Researcher: The target is a DUF2283 domain-containing protein from Actinomycetes, or possibly one domain of it. The site comprises several strands and nearby loops.

Target sequence: MRYEIFADRRIQVIDIDDVGGEHVLEFVDPNVDPDGAVLAVYSVSNDWSRARVSISPKVEDVSVEFMSWALQIAQRTFSAPGTDGA

Starting 92-residue minibinder: GEIIKEIIIKVEDEDGNIFILFVTLTRDGDEITVEAVVANPDDLPDGVSGTVEATIDNKIITFTVDITDPNGEETEIEFKRPLYFKALKDLQ

Predicted starting complex, target first:
């Protein structure tokens, strides 16, 4: 978990590596829901070309600005040195 | 109980220390339980340590990481995630 700033808000970015599977970033906006992510970006083997995004069933939508920002964070995280796919 | 999921969560404190949490979800009948440990104590700077507690309440996992610095000062990092987040396939 680390903090990233979006529009003057601190967003919790939870960095999860599922053993035997996927690298997942969960984005928690406490103004929307402090108990769980509004958005998750996940990839097998840190392959951005096959990454997927999921929106929490608790929200109807997310803004395009938030989505674009979150995807930039995820792309940077999956491409960082020391990451590898199993 | 039967282990159903093993995940690794990276936690970064304000000093940039990376705590690797090894998290195990176990099925015990109809219930899911969670255990978590700090898996990288040898990678931390001298005098830096951390412990983690994970609890499930109302299908929400709360992680609490208690960090001690070389001066013995303690800080706490808390974050939550749902047990059943669709994208993660946390239950099979």
């Amino acid at each position: 978990m680390r903090y990233e700033i979006f529009a003057d808000r601190r967003i919790q970015v939870i960095d999860i590596d599922d053993v035997g599977g996927e690298h997942v970033l969960e984005f928690v906006d406490p103004n929307v829901d402090p108990d769980g992510a509004v958005l998750a970006v996940y990839s097998v083997s840190n392959d951005w070309s096959r990454a997927r995004v999921s929106i929490s069933p608790k929200v109807e939508d997310v803004s395009v600005e938030f989505m674009s920002w979150a995807l930039q964070i995820a792309q940077r995280t999956f491409s960082a040195p020391g990451t590898d796919g199993a | 109980g039967e282990i159903i999921k093993e995940i690794i969560i990276k936690v970064e404190d304000e000093d940039g220390n990376i705590f690797i949490l090894f998290v195990t979800l176990t099925r015990d009948g109809d219930e899911i339980t969670v255990e978590a440990v700090v898996a990288n104590p040898d990678d931390l700077p001298d005098g830096v340590s951390g412990t983690v507690e994970a609890t499930i309440d109302n299908k929400i996992i709360t992680f609490t990481v208690d960090i001690t610095d070389p001066n013995g000062e303690e800080t706490e990092i808390e974050f939550k995630r749902p047990l059943y987040f669709k994208a993660l396939k946390d239950l099979q």

How do they meet?

Modeller: Every structure and outcome here is computed, not measured. The binder's first strand forms backbone hydrogen bonds with target M1, D15, D17 and V19. Its sixth strand reaches target I14, I16 and D35, and the following loop lies against target A40 and S56.

Researcher: Each round changes the working design, the best binder so far. What about I to F at position 9 with K to E at position 86?

Modeller: Predicted binding is greatly reduced, with no reliable pose. Binder I9, on the first strand, only grazes target M1 and I14 through I16, and loop residue K86 has no consistent partner. Neither swap can be singled out.

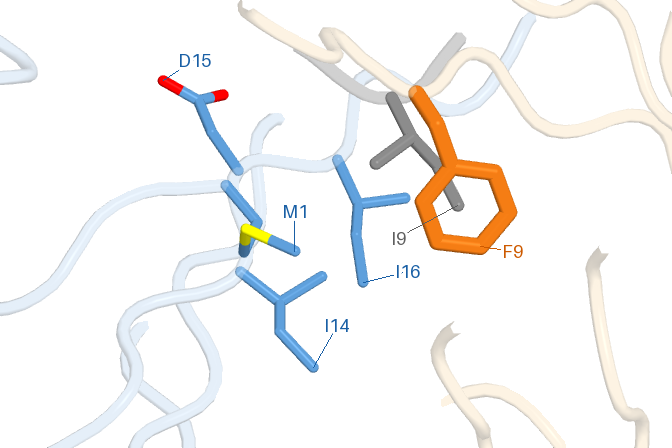
I to F at position 9, with the old side chain gray, the new one orange, and target M1, I14, D15 and I16 blue. In every panel, a dashed line is a polar contact in that particular model; the text counts only contacts that most of the models share.

Researcher: E to V at position 6 with K to V at position 80?

Modeller: Predicted binding is reduced. Position 6 keeps its contacts with target V19. On the sixth strand, V80 rests against target D35 and G36 but lacks lysine's salt bridge to D35. That may be the cost, though other contacts also change.

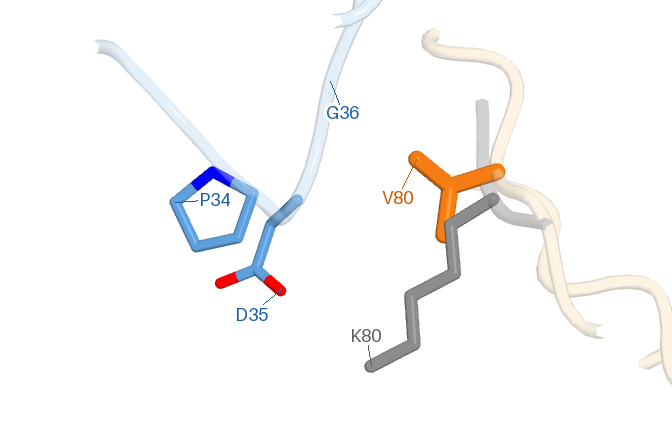
K to V at position 80, near target P34, D35 and G36.

Researcher: K to R at position 10 with F to K at position 79?

Modeller: The pair sharply reduces predicted binding and leaves the pose uncertain. Binder K10 normally lies against target D15, and binder F79 against target M1 and I14. A charge on that nonpolar patch is a plausible cause.

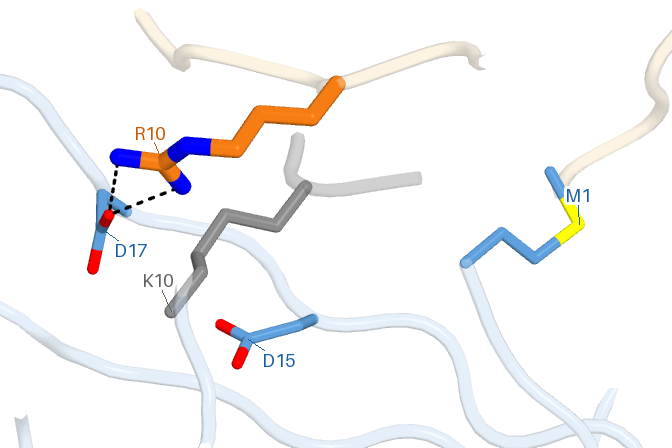
K to R at position 10, near target M1, D15 and D17.

Researcher: E to F at position 6 with I to W at position 9?

Modeller: Predicted binding is greatly reduced, and no dependable pose emerges. Binder E6 ordinarily touches target V19, while I9 makes only light contact. Both rounds with an aromatic at position 9 fare badly, suggesting limited room, but each includes another swap.

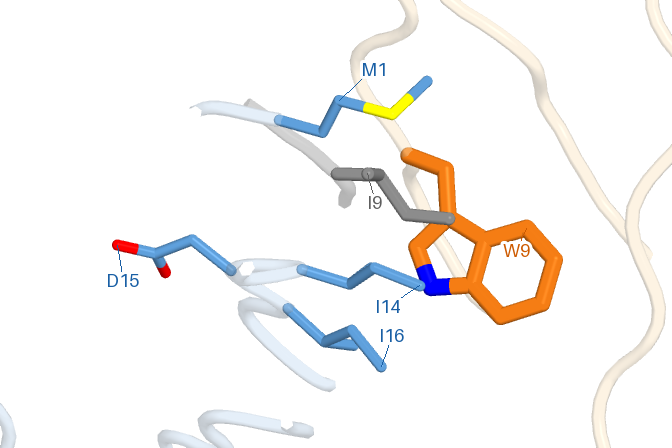
I to W at position 9, near target M1, I14, D15 and I16.

Researcher: I to L at position 7 with E to K at position 78?

Modeller: Predicted binding is improved, and both swaps enter the working design. Binder L7 meets target I16 and D18 as isoleucine does, and position 78 keeps its backbone hydrogen bond to target Q12. These contacts explain neither the gain nor which swap supplies it.

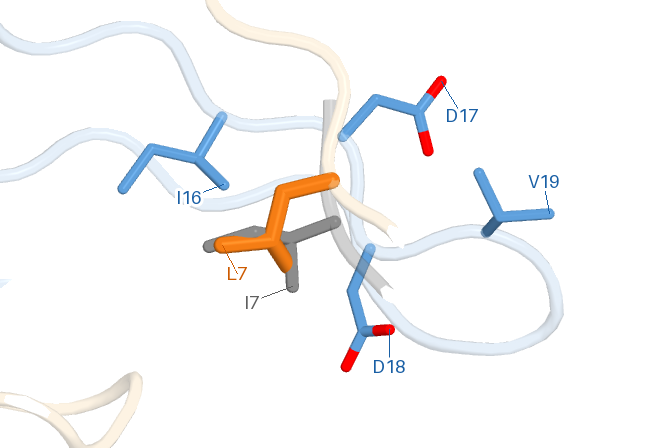
I to L at position 7, near target I16, D17, D18 and V19.

Researcher: L to S at position 7 with K to P at position 80?

Modeller: There is a large reduction in predicted binding, and the binder cannot be placed reliably. Serine lacks the bulk leucine sets against target I16. Proline cannot form lysine's salt bridge with target D35 and tends to disrupt strands. Either could matter.

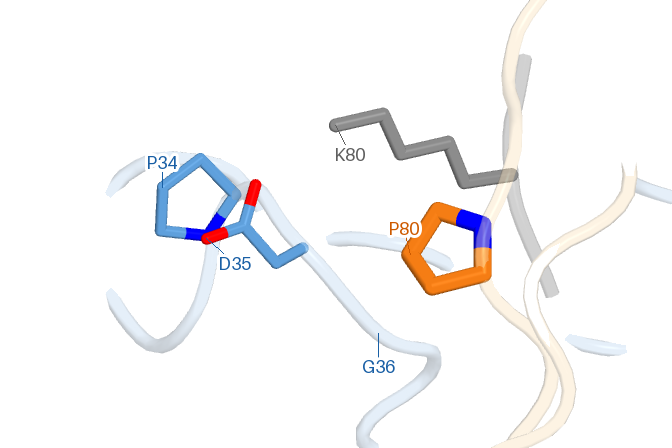
K to P at position 80, near target P34, D35 and G36.

Researcher: P to G at position 82?

Modeller: Predicted binding is about the same. Binder P82, on the sixth strand, rests on target G36, which glycine only brushes. The pose shifts and binder Y84 engages that residue instead, perhaps compensating. Proline stays.

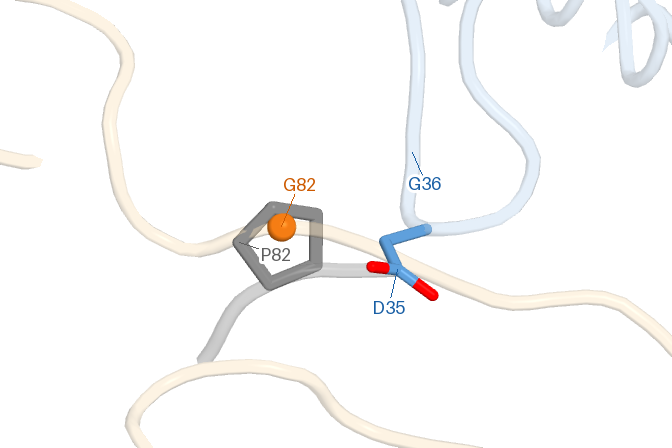
P to G at position 82, near target D35 and G36.

Researcher: R to L at position 81?

Modeller: This improves predicted binding and is carried forward. Binder R81 touches target I16 and forms a salt bridge with target E26. Leucine gives up the bridge but covers both I14 and I16, suggesting that this patch prefers a nonpolar partner. Binder I77 also gains contact with target M1, and binder Y84 with target P57 and K58.

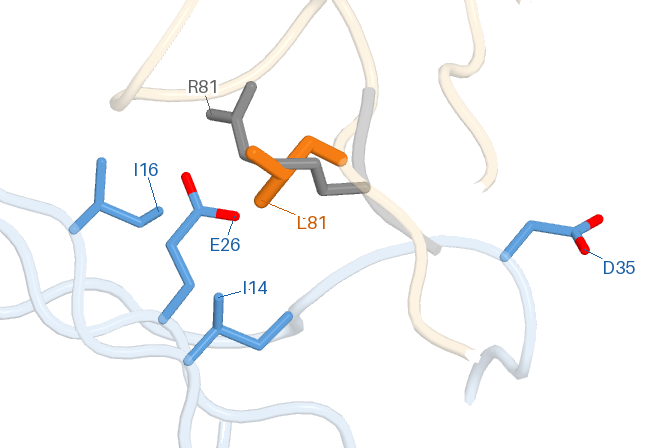
R to L at position 81, near target I14, I16, E26 and D35.

Researcher: F to R at position 79?

Modeller: Predicted binding is strongly reduced. Arginine still reaches target M1 but loses I14, and binder K10 loses its backbone pairing with target D15. As with the earlier lysine, a charged side chain seems a poor substitute for the ring.

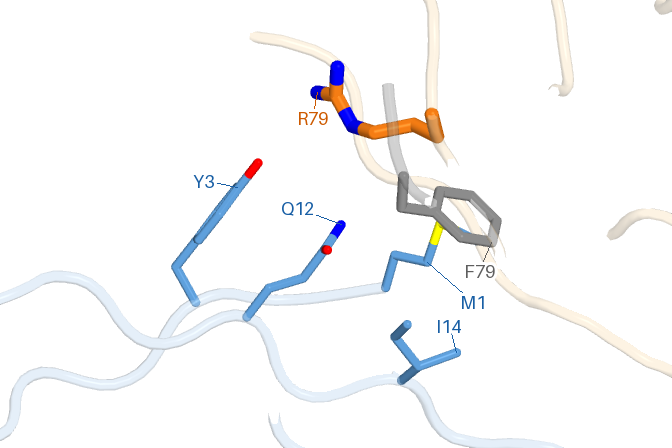
F to R at position 79, near target M1, Y3, Q12 and I14.

Researcher: K to L at position 78?

Modeller: Predicted binding is essentially unchanged, so lysine remains. Both residues bond to target Q12 through their backbone, which may be why the side chain matters little.

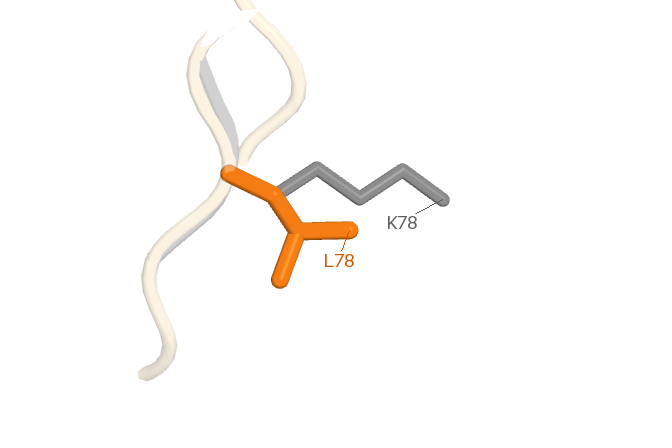
K to L at position 78, with no target residue close enough to show.

Researcher: Y to K at position 84 with F to N at position 85?

Modeller: Together they reduce predicted binding. In the binder's loop, K84 loses tyrosine's contacts with target P57 and K58. Binder F85 spreads across target A37, L39, A40 and S54 through P57, whereas asparagine touches and hydrogen bonds to target E26. That polar contact probably cannot replace the aromatic packing.

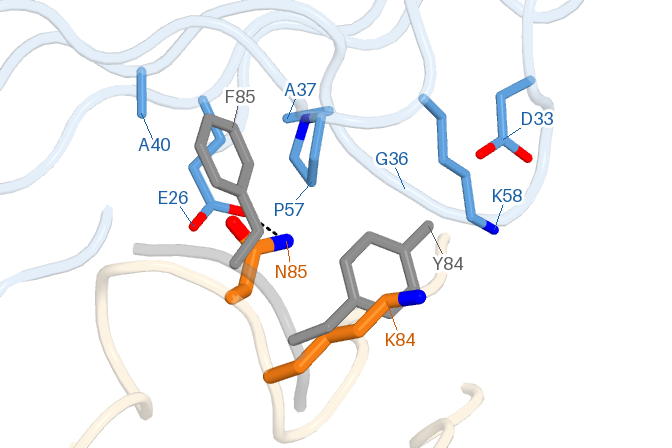
Y to K at position 84 and F to N at position 85, near target E26, A37, A40, P57 and K58.

Researcher: E to T at position 6?

Modeller: Predicted binding holds about level, and glutamate stays. Threonine preserves both the backbone pairing and the packing with target V19.

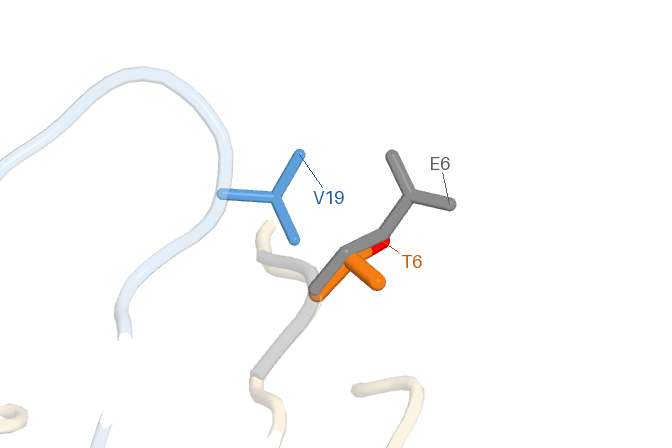
E to T at position 6, near target V19.

Researcher: K to D at position 10?

Modeller: It leaves predicted binding much the same. Aspartate keeps the backbone bond to target M1 but loses D15, and binder D90 comes near the like-charged target D18. The contacts do not explain this tolerance. Lysine is retained.

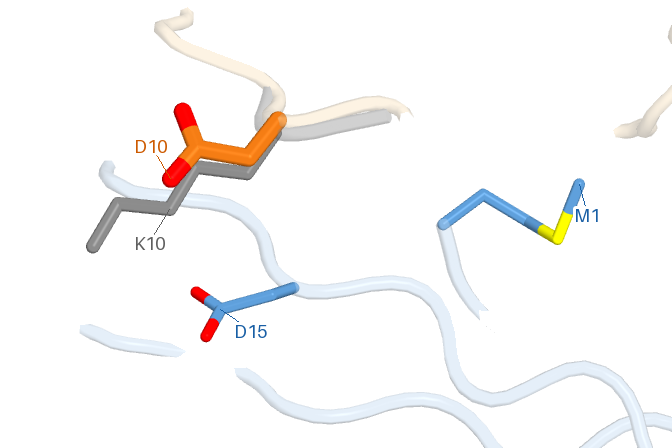
K to D at position 10, near target M1 and D15.

Researcher: K to M at position 86?

Modeller: Predicted binding is roughly unchanged. In the working design, K86 now forms a salt bridge with target E22 and touches target A40 and Y42. Methionine exchanges the bridge for contact with target V24, apparently an even trade, and is not adopted.

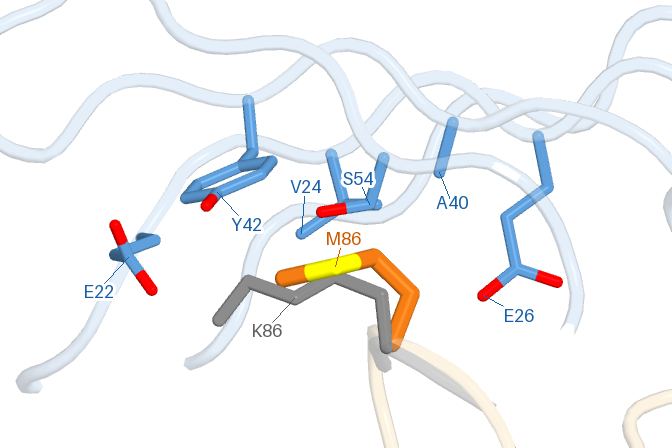
K to M at position 86, near target E22, V24, A40 and Y42.

Researcher: A to F at position 87?

Modeller: Predicted binding is reduced. The ring reaches target I16, D18 and V24, but alanine's backbone hydrogen bond to target E26 disappears, and binder L81 loses target I14. Extra bulk in this loop may displace useful contacts.

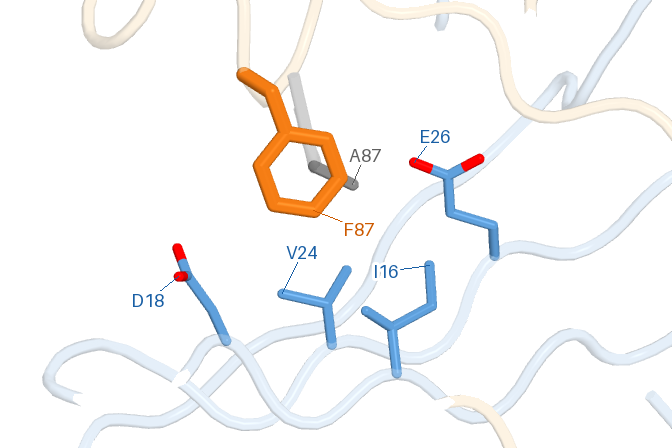
A to F at position 87, with the old binder laid onto the new pose, near target I16, D18, V24 and E26.

Researcher: K to Y at position 80 with F to L at position 85?

Modeller: These swaps reduce predicted binding. Tyrosine touches target D35 without the salt bridge, while leucine gains target E26 but loses L39, I55 and P57. Either change could be responsible.

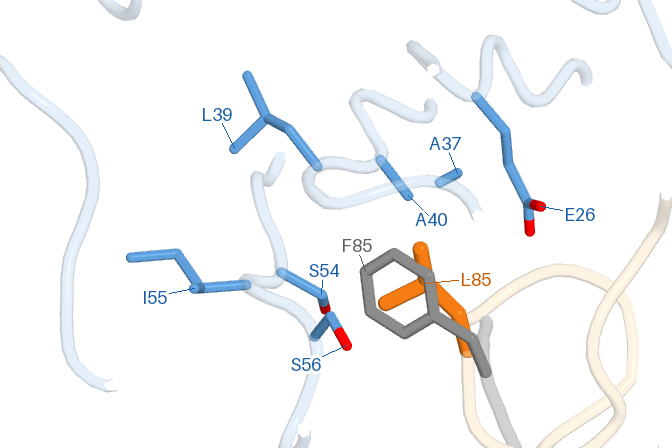
F to L at position 85, near target E26, A37, L39, A40 and S54 through S56.

Researcher: I to K at position 8 with V to L at position 11?

Modeller: Predicted binding hardly moves, and neither first-strand swap is kept. Position 8 stops touching target V19 but retains its backbone pairing with target D17. Either residue at position 11 merely skims target M1.

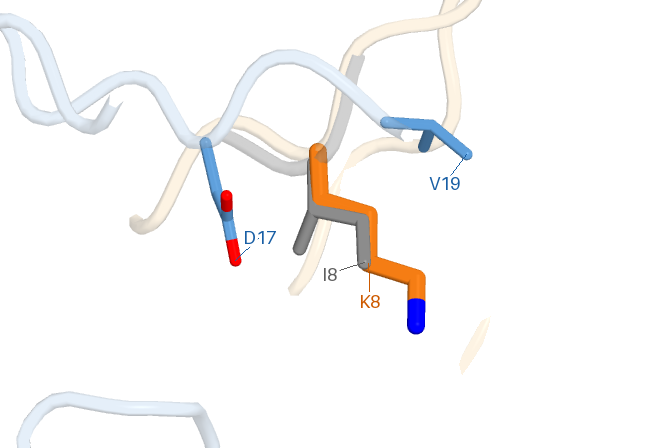
I to K at position 8, near target D17 and V19.

Researcher: L to A at position 81?

Modeller: Predicted binding is greatly reduced. Alanine loses leucine's packing against target I14 and I16 and only grazes E26. It is nonpolar, but probably too short to cover the patch.

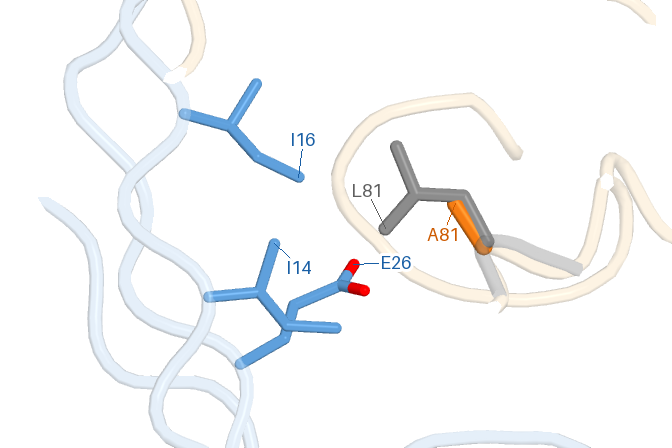
L to A at position 81, near target I14, I16 and E26.

Researcher: Which design is best overall?

Modeller: The one with I to L at position 7, E to K at position 78 and R to L at position 81. Its predicted binding is greatly improved over the start, and its interface is modelled with confidence.

Final sequence: GEIIKELIIKVEDEDGNIFILFVTLTRDGDEITVEAVVANPDDLPDGVSGTVEATIDNKIITFTVDITDPNGEETEIKFKLPLYFKALKDLQ

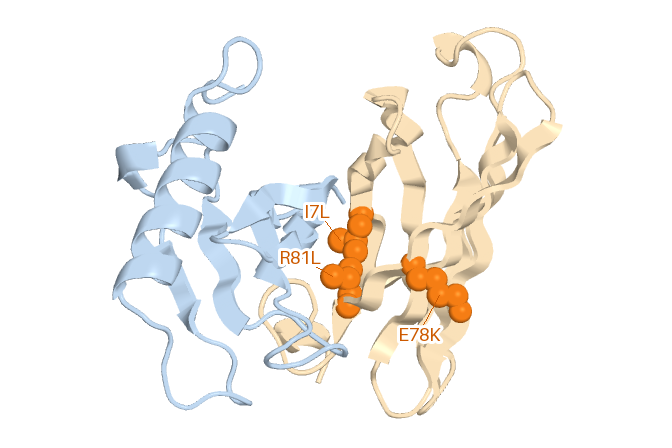
The final complex, with the target pale blue, the binder pale orange and side chains that differ from the start as orange spheres.

Researcher: What does this target want from a binder?

Modeller: The predictions favor a first strand paired with the target's backbone through binder positions 6, 8, 10 and 12, with L7 against target I16. The clearest side-chain preferences are for substantial nonpolar residues: binder F79 over target M1 and I14, and binder L81 over target I14 and I16. Paired swaps give less certain support for aromatics at binder positions 84 and 85, and for lysine at 80 facing target D35. Binder positions 6, 8, 10, 11, 78, 82 and 86 tolerate at least some change.

The predictions argue against a positive charge at 79, arginine or alanine at 81 and a bulky ring at 87, and more tentatively against aromatics at 9, serine at 7 and proline at 80.